# Nanobody designs against nitrite reductase

The target is nitrite reductase from Pseudomonadota.

Target sequence: MEWLALGSIEEIPALGGRYVDTPQGQIAILRNENDEIFAVSNRCPHRGGPLSEGFVSGKIVFCPLHNWQIDLEKGEAMAPDHGCVKTFPVKIEDQQVWLGLVGVTP

Starting nanobody, numbered sequentially: EVQLVESGGGLVQPGRSLTLSCAASGFTFSEDAMGWYRQAPGKQRELVAAIDSSGTSYADSVKGRFTISRDNAKNSIYLQMNSLRPEDTALYYCARTILRGKRWTVVWGQGTQVTVSS

In silico complex, binder last:
């Protein structure tokens, strides 16, 4: 698997995110209140809102455009909405975020 | 504006050592994540080693044999490669990860070839 070394966890705002452009598309890197890191395609299934600008709580990101809730483990919009986003592997090496460039669609 | 230039590649015999260098211009290193990547023919590019202000990290395939280091005065990182094997043959790239605003951007060098062969 191709891994990409990004920055430190500390560079990601708590309850928010950053993004990176890759050959696999733009990927949001999200941090919750427990310093868990998630990577998903940076576009909401509804109308493409940038998930890196959404609020992150637990394992959910709230789309900034219409407040859709996206499950970050499954890569799916939560009921009553539907749609999916690719999820990407994330590995934390000595506080450094490694992003895996193989996306998974539910 | 930011440039990365790798050097130090070449043809070496198995079991020998080689040191790669990556010189950067247009910025100060001390806080940016930098890394060495390699790509063998017909394979995906893989991360070999990374360094930032927090420390160093390595792919499992090179742990104990390769060491990444940084010299901020020379704006350079290095990859010390010991106990080289034929499977280490690849084009080796230096990369720098820059955070600008909310966006991480990766800047790549052109690569330096390492060939490990009898």

All structures and outcomes here come from computation rather than experiment.

## The CDR loops

Does T56A/K102G compromise recognition of the target?

Result: No, predicted recognition improves, and this design becomes the template, the best so far on which further mutations are made. Binder G102 gives up the lysine's packing against target Y19 but keeps their backbone hydrogen bond. Binder position 56 still grazes target D94, while binder D52 gains packing against target Q96. Neither mutation can be credited alone.

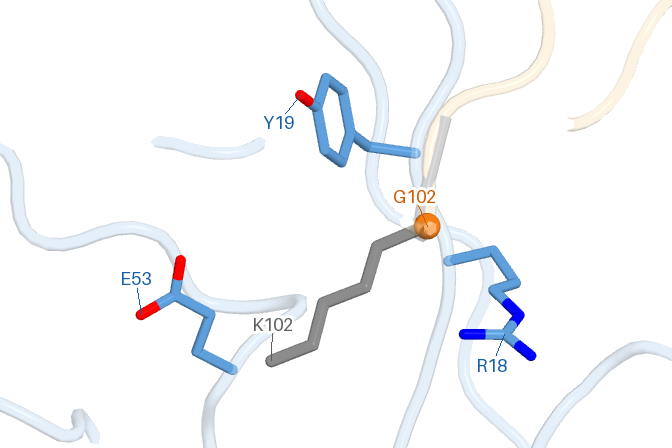
K102G near target R18, Y19 and E53, with the old side chain gray, the new residue orange and target residues blue. Each close-up shows one of several predicted models, with close polar atoms joined by dashes; a bond that most other predictions lack is treated as absent in the text.

Is the G102P/W104F variant a stronger binder than the template?

Result: No, it is predicted to be equivalent, so the template stays. Binder F104 keeps much of the tryptophan's packing but loses target G7, I29 and the hydrogen bond to E11. Binder P102 adds packing against target Y19, and binder D52 bonds to the target S8 backbone, so gains may offset losses.

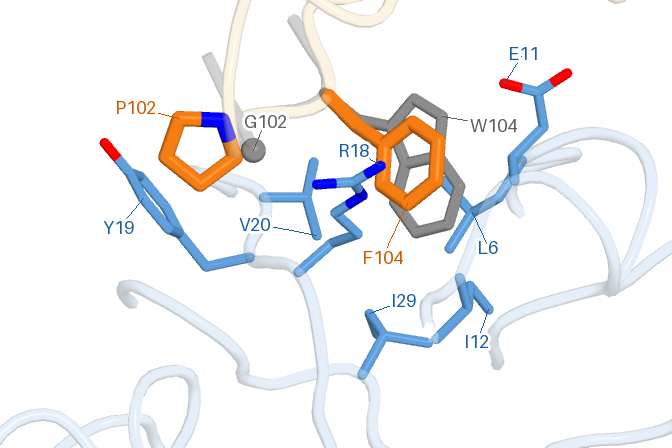
G102P/W104F among target L6, E11, I12, R18, Y19, V20 and I29.

Is I51L/S57T a gain, a loss or neutral for binding?

Result: A large predicted loss. In the template's CDR2, I51 grazes target Q96, while S57 hydrogen-bonds to Q96 and rests against target W98. The variant cannot be placed reliably, leaving no new contacts to explain the loss.

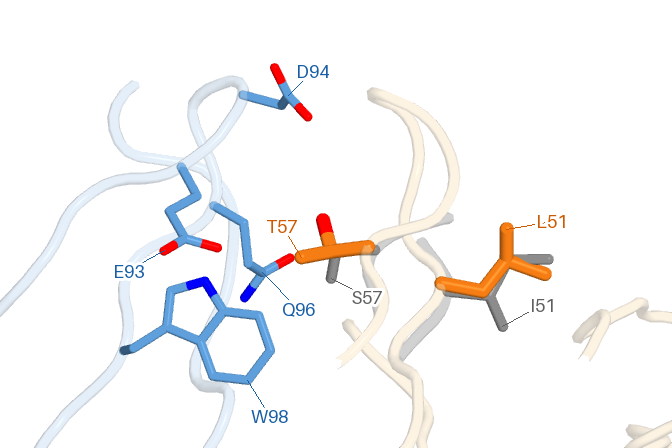
I51L/S57T near target E93, D94, Q96 and W98.

Should F29D be avoided?

Result: No, it boosts predicted binding and joins the template. Neither phenylalanine nor aspartate at this CDR1 position touches the target consistently, so the contacts do not explain the improvement.

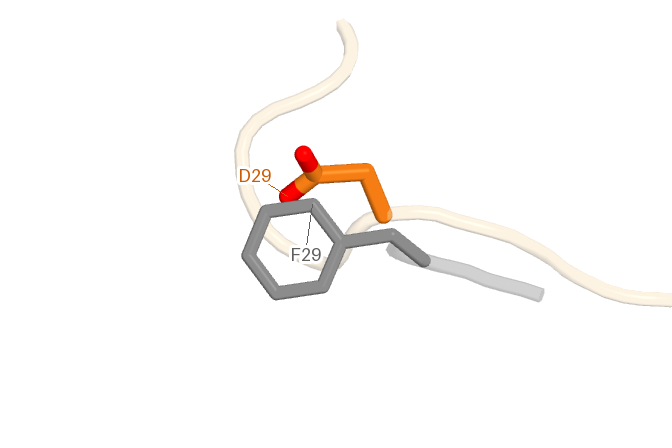
F29D, with no target residue close enough to draw.

## In and around CDR3

Is L99Y an upgrade over the template for binding?

Result: No, it is a steep predicted downgrade. Binder L99 lies against target E11, whereas tyrosine leans on target R18. Two hydrogen bonds disappear, from binder G102 to target Y19 and from binder W104 to target E11, suggesting that the larger ring unsettles the loop.

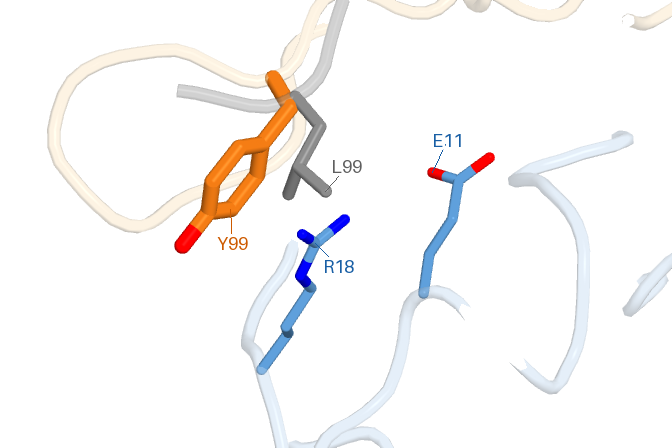
L99Y beside target E11 and R18.

What happens to binding when A33Q/R103V is introduced?

Result: Predicted binding decreases sharply. In CDR1, Q33 packs against target A5 and L6, where alanine only brushes L6 and G7. Binder V103 keeps contact with target Y19 but loses the arginine's salt bridge to target D21. The missing charge is a plausible cause, though this pair alone cannot establish it.

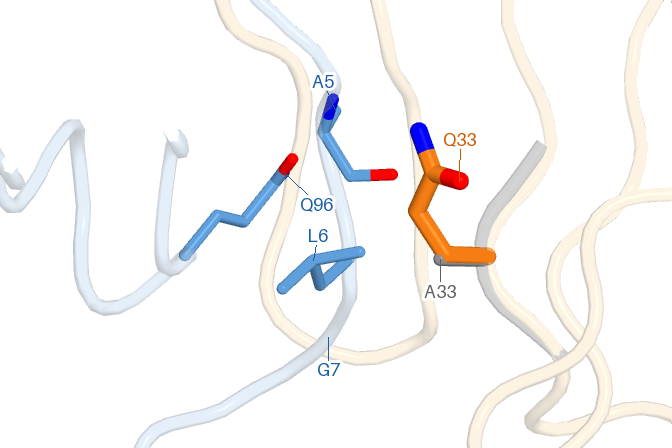
A33Q near target A5, L6, G7 and Q96.

Does V106I compromise recognition of the target?

Result: No, predicted recognition is essentially unaffected, and the template keeps V106. Both branched, nonpolar side chains rest on target L4, and the extra carbon appears to add little.

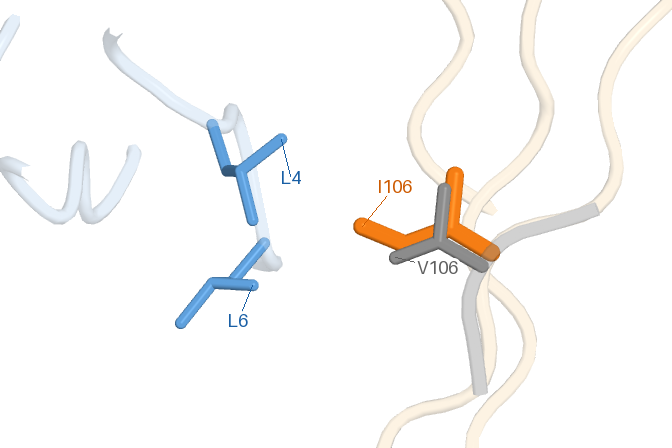
V106I beside target L4 and L6.

Is the R103Q variant a stronger binder than the template?

Result: No, it is predicted to be weaker. Glutamine still lies against target Y19, but the salt bridge to target D21 becomes a hydrogen bond. Binder D52 also loses its packing against target Q96. A neutral amide seems an incomplete substitute for a positive charge.

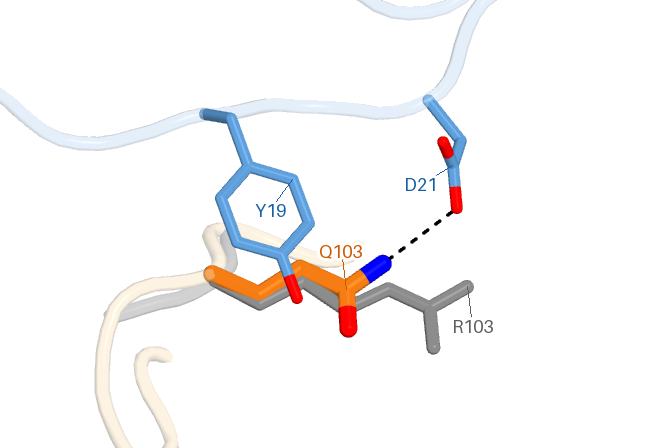
R103Q beside target Y19 and D21.

Does R103N count as a gain, a loss or neutral for binding?

Result: A predicted loss. The shorter asparagine touches target Y19 and bonds to its backbone, but no longer engages target D21. Binder L99 loses contact with target E11, and binder G102 loses its backbone bond to Y19. Arginine's reach and charge may help position the whole loop.

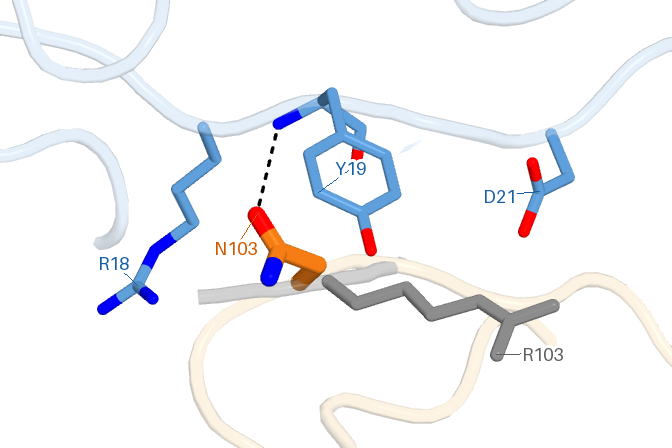
R103N beside target R18, Y19 and D21.

## CDR2 and the target's Q96 and W98

Should Y58F be avoided?

Result: Not necessarily; it is neutral for predicted binding and is not carried forward. Binder Y58 only skims target W98, and phenylalanine makes no consistent contact, so the hydroxyl appears dispensable.

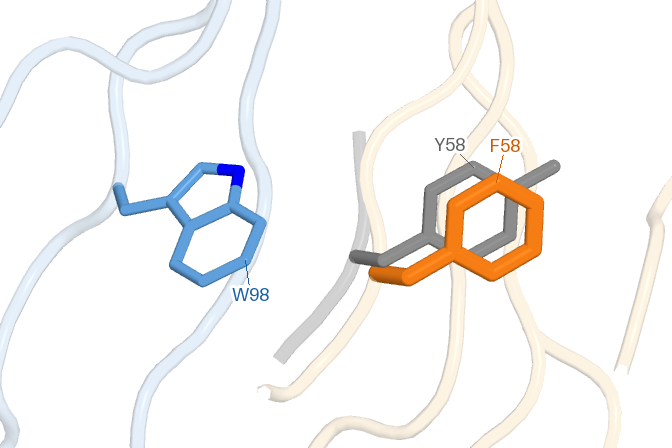
Y58F near target W98.

Is A56T/S57T an upgrade over the template for binding?

Result: No, it is a major predicted downgrade. Binder T57 stays against target W98 but loses serine's hydrogen bonds to target D94, Q96 and the E93 backbone. Binder position 56 loses its faint contacts, and binder L47 and D52 stop packing against target W3 and Q96, respectively. Both designs containing S57T fare badly, suggesting that its added methyl fits poorly, but neither isolates it.

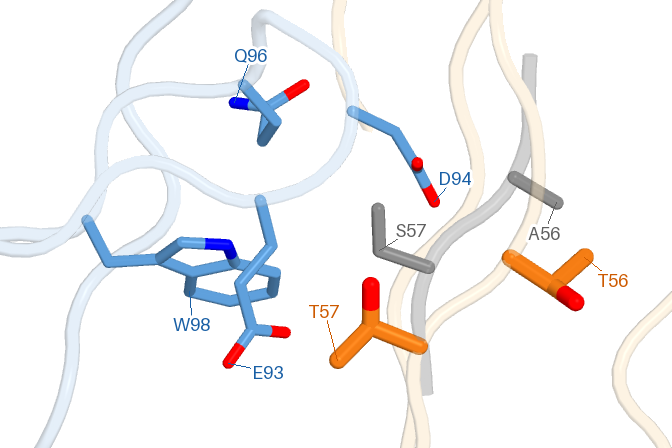
A56T/S57T near target E93, D94, Q96 and W98.

What happens to binding with A50H?

Result: Predicted binding falls a long way. Alanine scarcely reaches target A5 and Q96, while histidine bonds to Q96 and packs against it and W98. Binder Q44 gains a bond to the target M1 backbone, but binder L47, D52 and S57 lose packing against target W3, Q96 and W98, respectively. The ring probably crowds its neighbors.

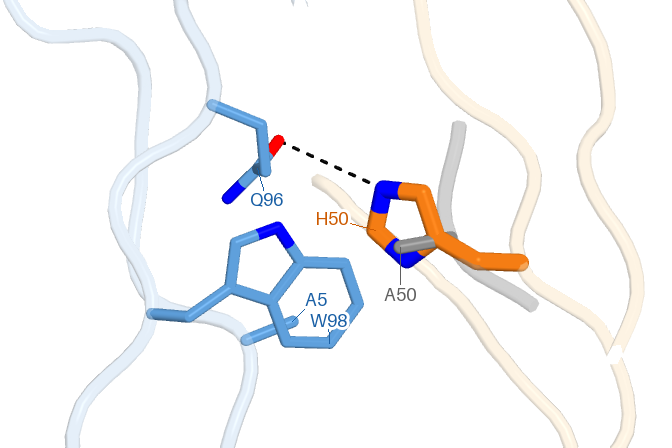
A50H beside target A5, Q96 and W98.

## The CDR2 and CDR3 sides of the interface

Does A50K/R103L compromise recognition of the target?

Result: Yes, predicted recognition is severely compromised. Binder K50 forms a salt bridge with target E11, while binder L103 keeps target Y19 but loses the bridge to D21. The nanobody shifts: its Y37 leaves target L4 and A5 for Q96, and its L47 leaves target W3. The new contacts apparently cannot compensate, and either mutation could be responsible.

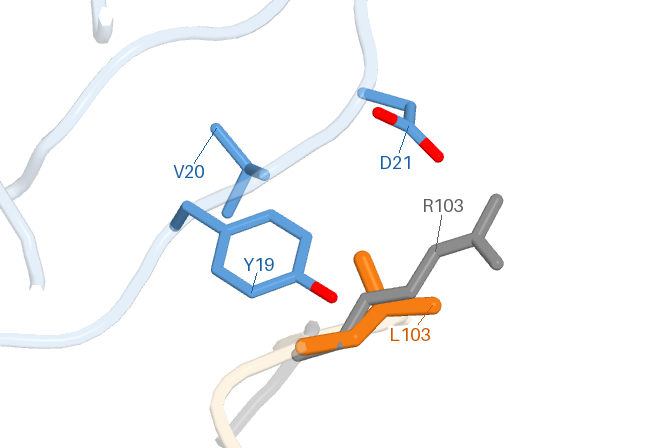
R103L near target Y19, V20 and D21.

Is the R103W variant a stronger binder than the template?

Result: No, it is predicted to be far weaker. Arginine engages target Y19 and D21, whereas this variant has no dependable modelled placement. Tryptophan cannot form the salt bridge, and its bulk may be a further obstacle.

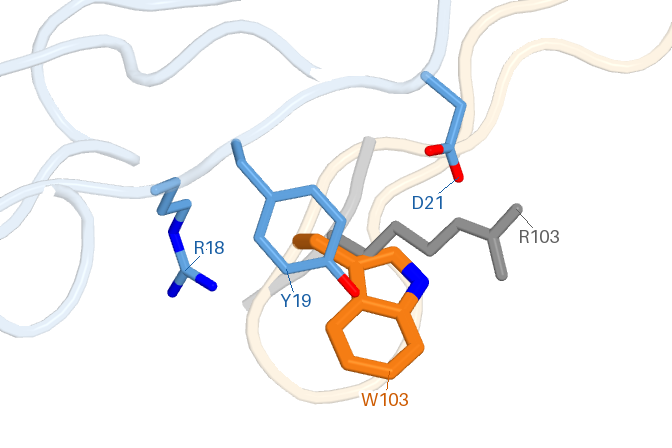
R103W near target R18, Y19 and D21.

Is D52F a gain, a loss or neutral for binding?

Result: A large predicted loss. Aspartate packs against target Q96, and phenylalanine extends this to A5 and W98. Binder Y37, Q44 and A50 also gain contacts, but binder L47 loses target W3 and binder S57 loses target W98. As with A50H, a bulky CDR2 residue seems to displace packing that is worth more than the additions.

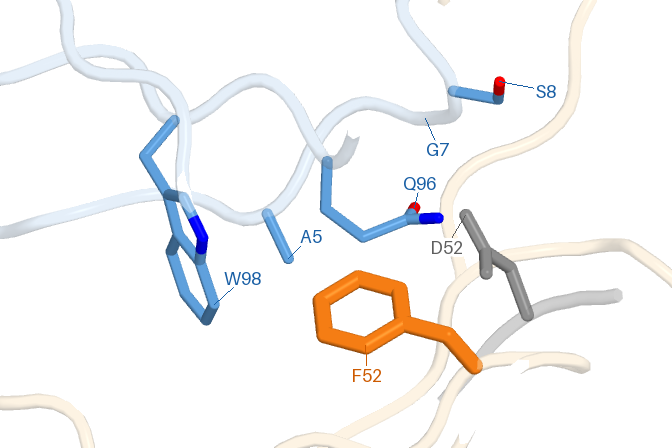
D52F among target A5, G7, S8, Q96 and W98.

## The target strand at A5, L6 and G7

Should A33Q on its own be avoided?

Result: Not necessarily; it is predicted to be neutral, and the template stays. Glutamine replaces alanine's light touch with packing against target A5 and L6 and hydrogen bonds to target Q96 and the L6 backbone. The cost of stripping water from its amide may cancel these gains. This points to R103V as the likely source of the A33Q/R103V loss.

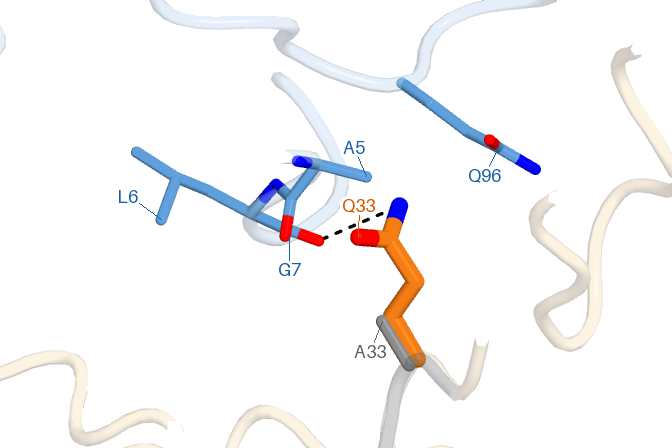
A33Q beside target A5, L6, G7 and Q96.

Is T97F an upgrade over the template for binding?

Result: No, it is a severe predicted downgrade. Binder T97 hydrogen-bonds to the target A5 backbone and sits against L6, while the variant yields no trustworthy pose. Phenylalanine lacks the hydroxyl and is probably too large to sit so near the strand.

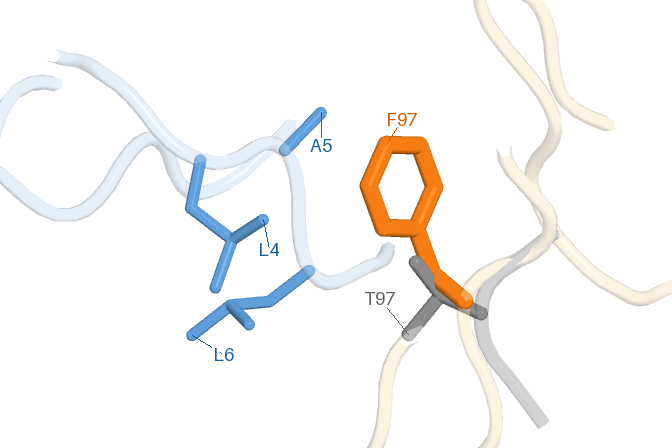
T97F laid onto the template's pose, near target L4, A5 and L6.

What happens to binding when A33L is introduced?

Result: Predicted binding increases, and the mutation is kept. Where alanine brushes target L6 and G7, leucine packs against A5, L6, G7 and Q96. Binder T97 also gains a hydrogen bond to the target L6 backbone. Leucine plausibly fills the same space as glutamine without burying a polar group.

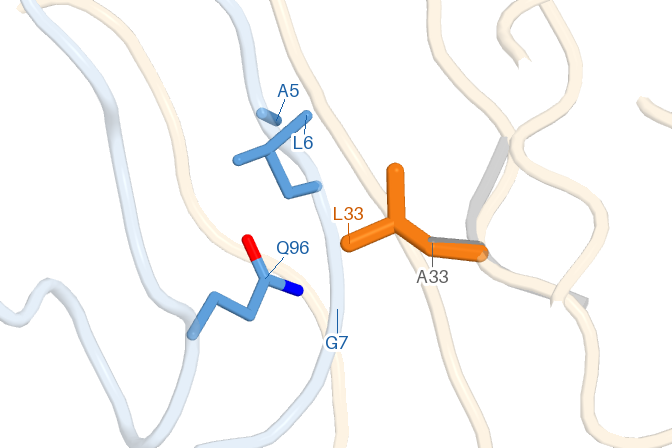
A33L beside target A5, L6, G7 and Q96.

## The whole interface

The best design carries F29D/A33L/T56A/K102G and is predicted to bind far better than the starting nanobody.

Final sequence: EVQLVESGGGLVQPGRSLTLSCAASGFTDSEDLMGWYRQAPGKQRELVAAIDSSGASYADSVKGRFTISRDNAKNSIYLQMNSLRPEDTALYYCARTILRGGRWTVVWGQGTQVTVSS

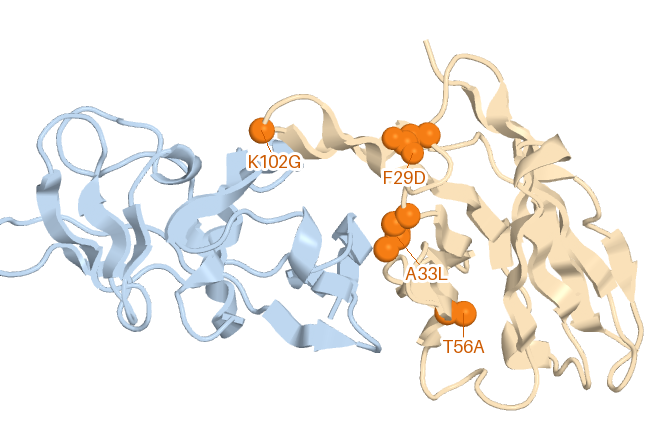
The final complex, with the target pale blue, the binder pale orange and side chains that differ from the start as orange spheres.

The predictions favor a binder that covers the target strand from W3 to G7 with nonpolar groups and hydrogen-bonds to its backbone. Binder L33, L47, V106 and W108 supply packing, while Y37 and the small, polar T97 supply the bonds. Binder R45 pairs with target E2, though these framework residues are never varied.

In CDR3, the models favor a long, positive side chain at 103 to span target Y19 and D21, and leucine over tyrosine at 99. An aromatic ring at binder 104 sits among target L6, I12, R18 and V20, with phenylalanine tolerated alongside G102P. In CDR2, they favor compact residues near target Q96 and W98: binder A50, D52 and the hydrogen-bonding S57. Conservative changes at binder 58 and 106 matter little.

The predictions argue against rings at binder 50, 52 and 97, uncharged replacements for R103, and probably branching at 57. Added bulk appears to help where it fills a gap with suitable chemistry and leaves neighboring contacts largely intact.